# Substitutions in a minibinder against a TetR family regulator

The target is a TetR family transcriptional regulator from Bacteroidota.

Target sequence: MARNKAFEPEERLEKAKCLFWQKGYNATSMQDLVETMGLNRGSIYDTYGDKHTLFLQCLRSYTEGMFEDYRKVAEETKSPMKAIEKIIKKAAARTVEEERTCLGVKSTFELGSVDGEVHAILKENTNNLTTLLKDLLKKAQKAEEISGKRDPGMLANFIVSNFTGFWQTFLVYGDGEQVDLQAEFLIKSIKK

Starting binder sequence: SDFSDYSFLFESFKYKDKDGDENIAFFAFFFDKDGKLVAFASGRYSKKDKEFYDLSLEFYDDN

The two are predicted to dock like this:
């Protein structure tokens, strides 16, 4: 659609996303959404659907935006290994920032264990990221920036799995220094 | 190659070396869907020297 609806759907979706990330899905009411989005209930339903459908759109916007950020790093960074390093550091920084400011982010991802549609969105995002990293790792091996002896698919899976570990490390230490050390540990392990 | 087919465990702990200097040990374990260890990474970080040492990353591939 060209522009100039009564409001920009993507702008208002971003406001809903921030609210869900701050409070969590279950704790966010339709009245909270009305107030935050600046739309009446009828307009929300007509544009986005019910609370669950709106939330799924927020989750897709979040995961697609995250992947696009990583994809841009890959496009803009000449060295494949430098791109991998930047992506790892960006994931660590994102984890720390979200844990400080978005108290509902953990409960949002935990919905993936009980909500099949949430699970599917999270799985798709993980697969896209793994594919991106696998392609970068193949290039880094061809450029002899890292050892060619390791399977790039297994390396990609290992890297993405470490991203879940950033959240665990932040819980233990309560600050970003240990998460940064974990990210650097991962980078140096790959490069050795 | 589906990410959901793997599980991951990360451990770290602080300890003092024989000179009394604080170090951090890091361990990362990567398991397949059957609970078989398929990768292991370990390393140490010296807070005094701000350097990693004894880094290792092994993959246990059947193929």
């Amino acid at each position: 659609m060209a522009r100039n609806k009564a409001f920009e759907p993507e702008e208002r979706l971003e406001k809903a996303k921030c609210l869900f990330w701050q409070k969590g899905y279950n704790a966010t009411s339709m009245q909270d959404l009305v107030e935050t989005m600046g739309l009446n209930r009828g307009s929300i339903y007509d544009t986005y659907g019910d609370k669950h459908t709106l939330f799924l759109q927020c989750l897709r916007s979040y995961t697609e935006g995250m992947f696009e950020d990583y994809r841009k790093v890959a496009e803009e960074t000449k060295s494949p290994m430098k791109a991998i390093e930047k992506i790892i550091k960006k994931a660590a920084a994102r984890t720390v920032e979200e844990e400080r400011t978005c108290l509902g982010v953990k409960s949002t991802f935990e919905l993936g264990s009980v909500d099949g549609e949430v699970h599917a969105i999270l799985k798709e995002n993980t697969n896209n990221l793994t594919t991106l990293l696998k392609d970068l790792l193949k290039k880094a091996q061809k450029a002899e920036e890292i050892s060619g002896k390791r399977d790039p698919g297994m390396l990609a899976n290992f890297i993405v799995s470490n991203f879940t570990g950033f959240w665990q490390t932040f819980l233990v230490y309560g600050d970003g220094e240990q998460v940064d050390l974990q990210a650097e540990f991962l980078i140096k392990s790959i490069k050795k | 190659s589906d990410f959901s087919d793997y599980s991951f465990l990360f451990e770290s702990f602080k300890y003092k070396d024989k000179d009394g200097d604080e170090n951090i040990a890091f361990f990362a374990f990567f398991f397949d869907k059957d609970g078989k260890l398929v990768a292991f990474a370990s390393g140490r970080y010296s807070k005094k020297d701000k350097e990693f040492y004894d880094l290792s990353l092994e993959f246990y591939d059947d193929n």

Nothing here is measured: every structure and every effect on binding is a computational prediction.

## A28W and Y45L

A28W with Y45L: a worse binder, by prediction. On the binder's second strand, Ala28 touches target Phe158, while tryptophan also reaches Gln182 and Phe185 and hydrogen-bonds to Asn162. On the third strand, leucine nearly gives up the contact that Tyr45 makes with target Leu181, and binder Asp2 loses its salt bridge to target Lys123. The cost could lie in the bulky indole or the shorter leucine, and the starting design remains the parent sequence.

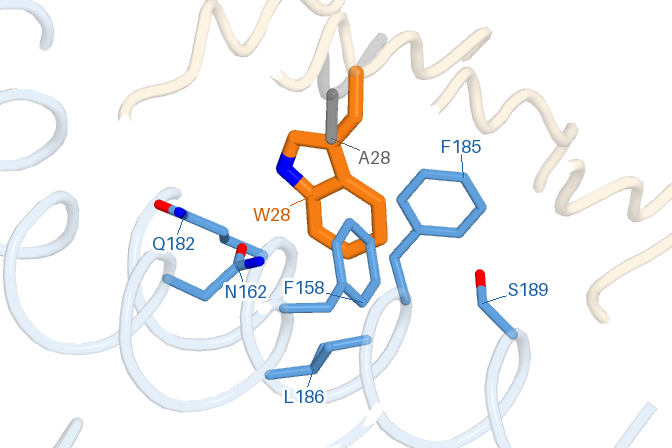
A28W, with the old side chain in gray, the new one in orange and target residues, including Phe158, Asn162 and Phe185, in blue. Only one of the repeated predictions is pictured each time, with dashes for its possible hydrogen bonds; the description keeps to bonds found in a majority of the models.

## S4F and A28E

With S4F and A28E introduced, predicted affinity rises. The binder's loop residue Ser4 only grazes target Lys123, whereas phenylalanine lies against His119, Leu122 and Lys123, plausibly covering nonpolar surface on that helix. Binder Glu28 keeps the contact with target Phe158, adds Phe185 and hydrogen-bonds to Asn162, a sensible arrangement for a flexible chain with a polar tip. Either could supply the gain, and both enter the parent sequence.

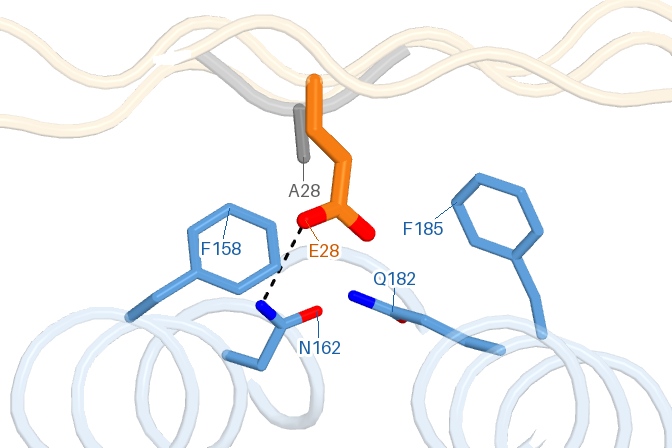
A28E beside target Phe158, Asn162, Gln182 and Phe185.

## A41L and F52N

Set against the parent sequence, A41L with F52N is predicted to be far worse. Phe52, on the binder's fourth strand, rests on target Leu181, Glu184, Phe185 and Lys188; asparagine holds none of them. Leucine at binder position 41 meets target Phe158 instead of Phe185, and the binder shifts on the target. Losing the ring is a likely cause, though the larger Leu41 may contribute.

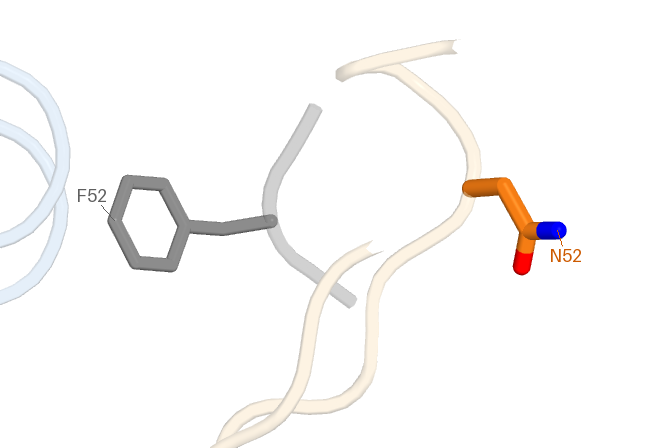
F52N, with the old binder superimposed on the new pose and no target residue near enough to draw.

## G43Q and F52R

If G43Q and F52R were made, binding would be expected to suffer badly. The model finds no reliable placement for this variant, so there are no new contacts to read. Arginine puts a charge where binder Phe52 touches target Leu181, Phe185 and the like-charged Lys188. Gly43, on the binder's third strand, just brushes target Phe185 and may have no room for a side chain.

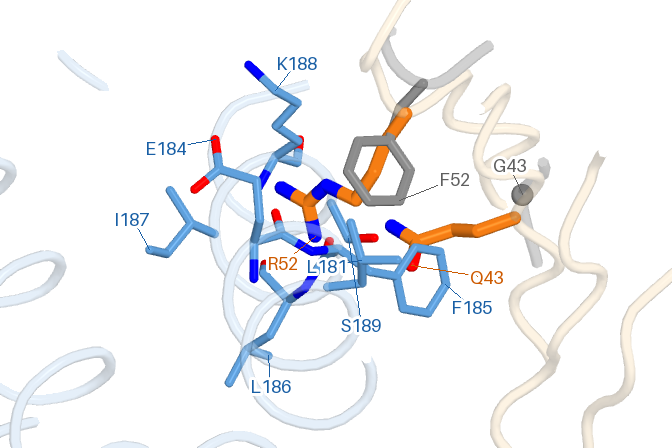
F52R and G43Q superimposed on the earlier pose, near target Leu181, Glu184, Phe185 and Lys188.

## F8Y and F30Q

Should the binder carry F8Y and F30Q, its affinity is predicted to hold about steady. On the first strand, Tyr8 keeps target Ser161 but lets go of Asn162. On the second, Phe30 covers target Met154, Asn157, Phe158 and Ser161, whereas glutamine only skims Asn157. New contacts elsewhere, such as binder Ala41 with target Phe158, may compensate. The ring at position 30 looks dispensable, but the parent sequence stays unchanged.

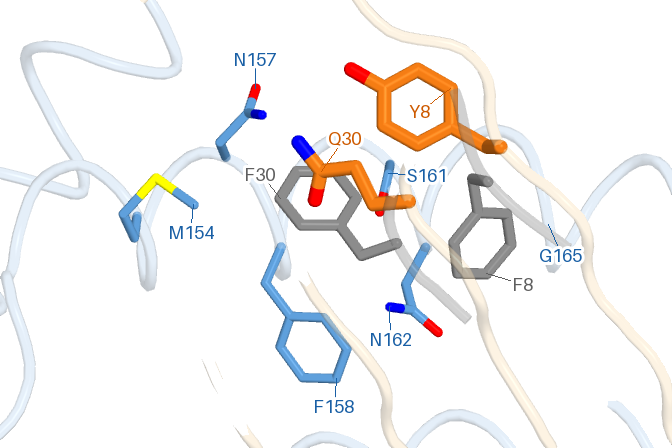
F8Y and F30Q among target Met154, Asn157, Phe158, Ser161 and Asn162.

## F8S and L55Q

F8S with L55Q: a weaker binder in the model. Serine scarcely reaches target Ser161 and Asn162, both of which binder Phe8 contacts. In a binder loop, Gln55 retains the leucine's contacts with target Phe185 and Lys188 but loses Lys192. Both substitutions trade nonpolar surface for polar groups, and a new salt bridge from binder Glu51 to target Lys188 apparently does not make up the difference.

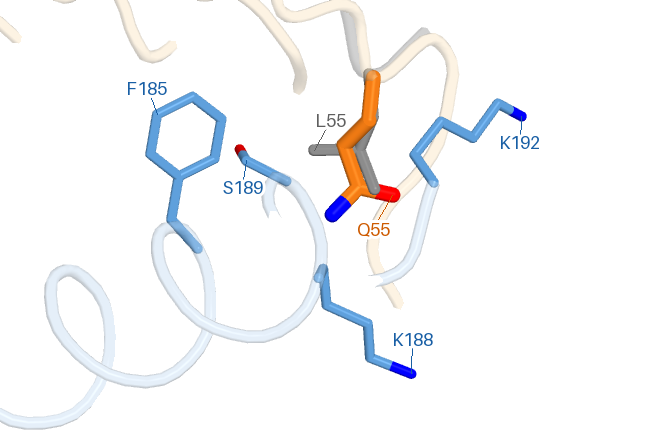
L55Q beside target Phe185, Lys188, Ser189 and Lys192.

## S1T and L57E

With S1T and L57E introduced, predicted affinity falls steeply, and the binder cannot be placed with confidence. Its terminal Ser1 has little contact with target Asn157, so suspicion falls on the fifth strand. There Leu57 sits against target Arg150, Phe158 and Ser189, with a backbone hydrogen bond to Arg150. Burying a carboxylate beside that phenylalanine is probably costly, even with an arginine nearby.

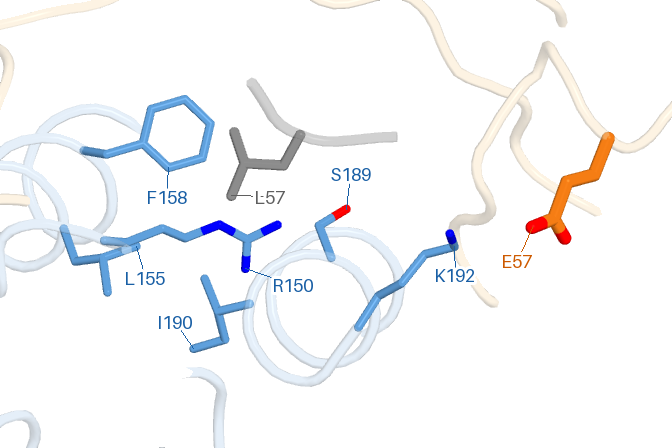
L57E superimposed on the earlier pose, near target Arg150, Leu155, Phe158 and Ser189.

## S12T and F52I

Compared with the parent sequence, S12T with F52I is computed to be much worse. On the binder's first strand, Thr12 exchanges a hydrogen bond to target Gln178 for hydrogen bonding and packing with Tyr173. Binder Ile52 keeps target Glu184, Phe185 and Lys188 but misses Leu181, and binder Glu28 and Ala41 lose target Phe158 and Phe185, respectively. A branched aliphatic chain may be a poor stand-in for the flat ring, although the threonine cannot be cleared.

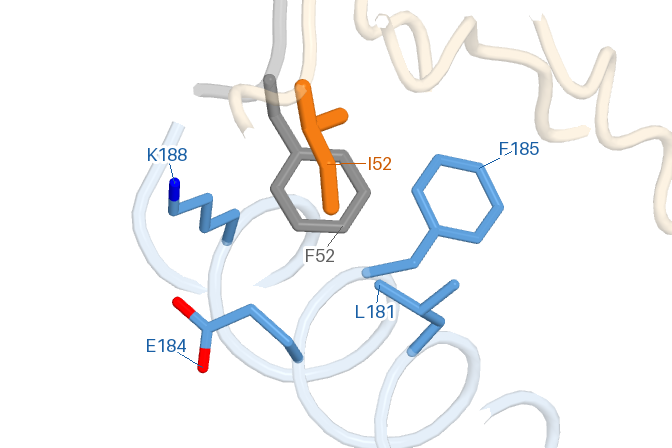
F52I against target Leu181, Glu184, Phe185 and Lys188.

## Y6E and S12D

If Y6E and S12D were made, binding would be severely compromised, according to the model, which yields no trustworthy complex. In the parent sequence, loop residue Tyr6 leans on target Met154 and Asn157, and Ser12 hydrogen-bonds to target Gln178. The variant removes a ring and a hydrogen-bond donor at those sites and adds carboxylates that none of these partners can neutralize. Either substitution might be responsible.

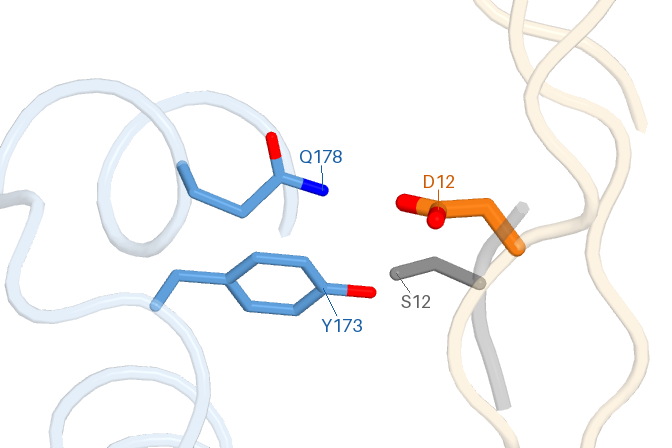
S12D superimposed on the earlier pose, near target Tyr173 and Gln178.

## F3P and L55V

Should the binder carry F3P and L55V, its affinity is expected to rise. Binder Phe3 touches target Thr126, Val160 and Ser161, while proline lies along Leu122, Lys123 and Thr126 and may stiffen its own loop. Binder Val55 remains nonpolar, keeping target Lys188 and gaining Ser189, though losing Phe185 and Lys192 in this structure. The contacts alone do not explain the gain. Both substitutions join the parent sequence.

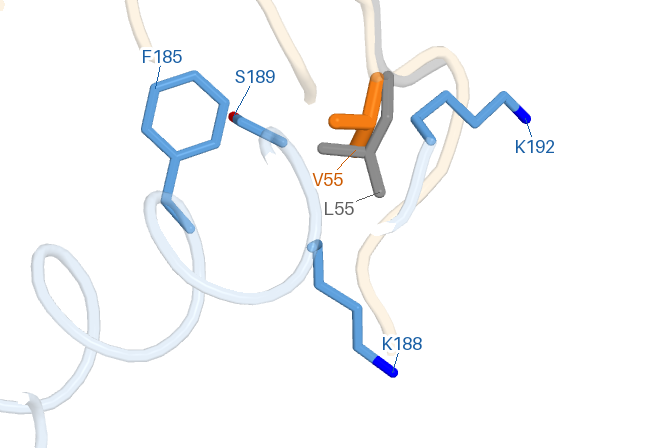
L55V beside target Phe185, Lys188, Ser189 and Lys192.

## A41W and S42Y

A41W with S42Y: a far poorer binder by prediction, with no dependable docking arrangement. On the binder's third strand, Ala41 already reaches target Phe185 with only a methyl group, and Ser42 lies at the edge of contact with the same ring. Large aromatics here probably keep the sheet from settling against the helix.

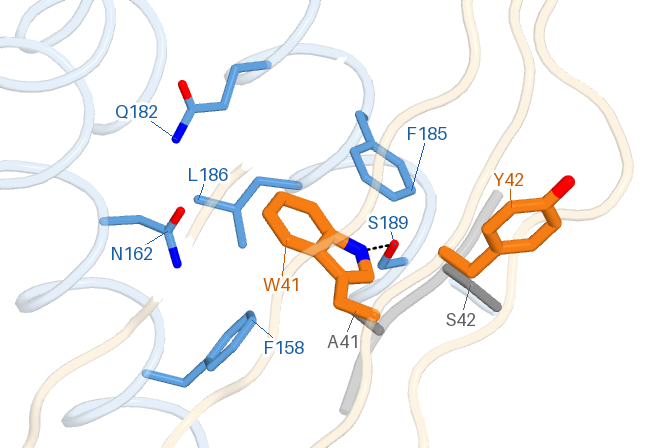
A41W and S42Y near target Phe158, Asn162, Phe185 and Leu186.

## P3D and F8Y

With P3D and F8Y introduced, modelled affinity falls. Aspartate abandons the proline's contacts with target Leu122, Lys123 and Thr126 for Asn127. Binder Tyr8 looks well accommodated, adding hydrogen bonds to target Gln182 and the backbone of Ser161 and Gly165. Since F8Y is tolerated alongside F30Q, the aspartate is the likelier liability, though new hydrogen bonds need not repay the cost of stripping water from a hydroxyl.

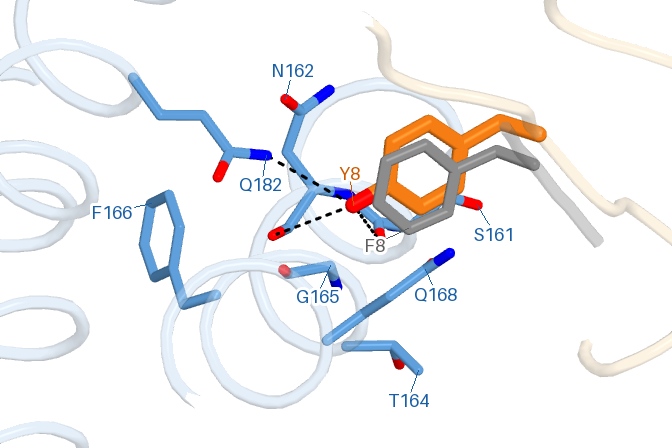
F8Y among target Ser161, Asn162, Gly165 and Gln182.

## F8L and F30L

Against the parent sequence, F8L with F30L is predicted to be better. Binder Leu8 contacts target Ser161 and Asn162, where the ring contacts Ser161 and Gly165. Binder Leu30 keeps target Phe158 and releases Asn157 and Ser161. Elsewhere, binder Glu28 regains target Phe185, while binder Leu57 loses target Arg150. Smaller side chains may let the sheet seat more comfortably, but the contacts offer no clear explanation. Both leucines are carried forward.

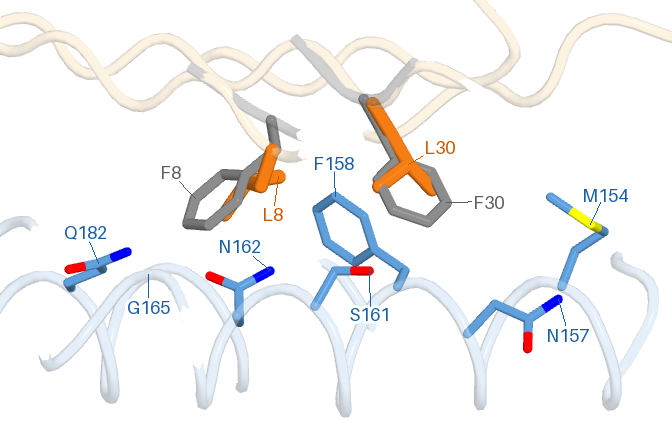
F8L and F30L beside target Asn157, Phe158, Ser161, Asn162 and Gly165.

## L8F and K14P

If L8F and K14P were made, predicted binding would be essentially untouched. The restored binder Phe8 adds target Gly165 to Ser161 and Asn162. Position 14, on the same strand, has no persistent target contact as either lysine or proline. Unless the two effects cancel, position 8 accepts leucine and phenylalanine about equally. Neither substitution is kept.

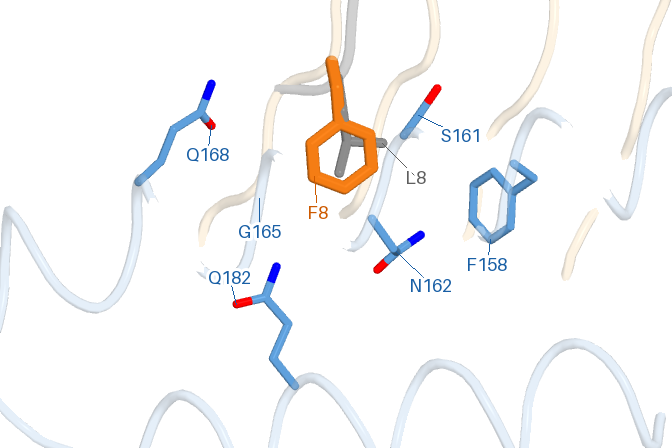
L8F near target Ser161, Asn162 and Gly165.

## P3F and E28S

Should the binder carry P3F and E28S, its computed affinity stays about level. Binder Pro3 now touches target His119 and Leu122, whereas phenylalanine finds no lasting partner. Binder Ser28 keeps target Phe158 but loses Phe185 and the hydrogen bond to Asn162. Recovered contacts, including the backbone hydrogen bond between binder Leu57 and target Arg150, may offset these losses. The parent sequence is retained.

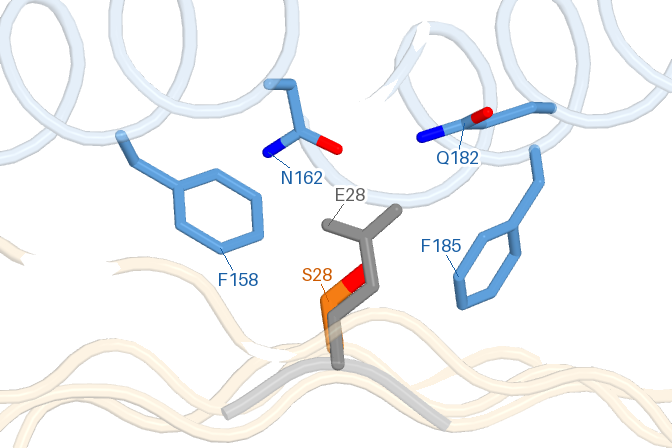
E28S beside target Phe158, Asn162, Gln182 and Phe185.

## The design with F3P, S4F, F8L, A28E, F30L and L55V

The best design overall carries these six substitutions and is predicted to bind far better than the start, with a confidently modelled interface.

Final sequence: SDPFDYSLLFESFKYKDKDGDENIAFFEFLFDKDGKLVAFASGRYSKKDKEFYDVSLEFYDDN

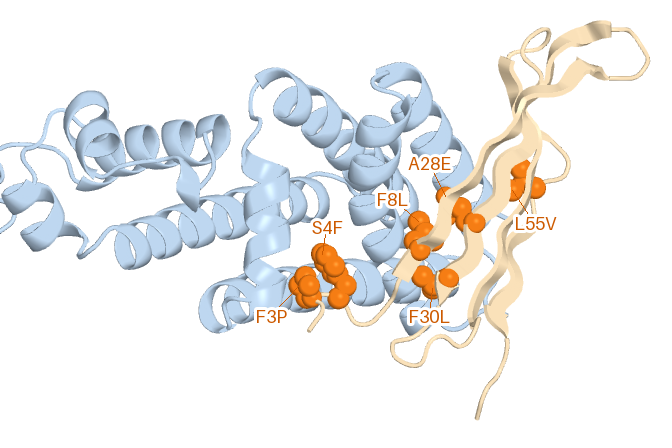
The whole final complex, with the target pale blue, the binder pale orange and side chains that differ from the start as orange spheres.

## What the target wants from a binder

The predictions favor a largely nonpolar sheet laid over target Phe158 and Phe185. Binder Leu30, Leu57 and Phe59 contact the first ring; Phe26, Ala41, Phe52 and Val55 contact the second; and Glu28 spans both. Because every variant pairs two substitutions, preferences at single positions remain inferences.

The strongest case is for phenylalanine at binder position 52, since variants with asparagine, arginine or even isoleucine all fare far worse. The predictions also favor leucine at 57, small residues at 41 and 43, and a compact nonpolar residue at 55. Leucine suffices at 8 and 30. In the N-terminal loop, Pro3 and Phe4 each arrive with an improvement and reach a second target patch around Phe109, Leu122 and Thr126, although neither binder Pro3 nor the Glu28 hydrogen bond appears essential.

The substitutions to avoid, on this evidence, are bulk at binder positions 41 to 43, acidic residues at 3, 6, 12 and 57, Trp28 paired with Leu45, and Ser8 paired with Gln55. Extra hydrogen bonds and salt bridges appear in several weaker variants, so the predictions favor preserving the close nonpolar fit over adding polar contacts.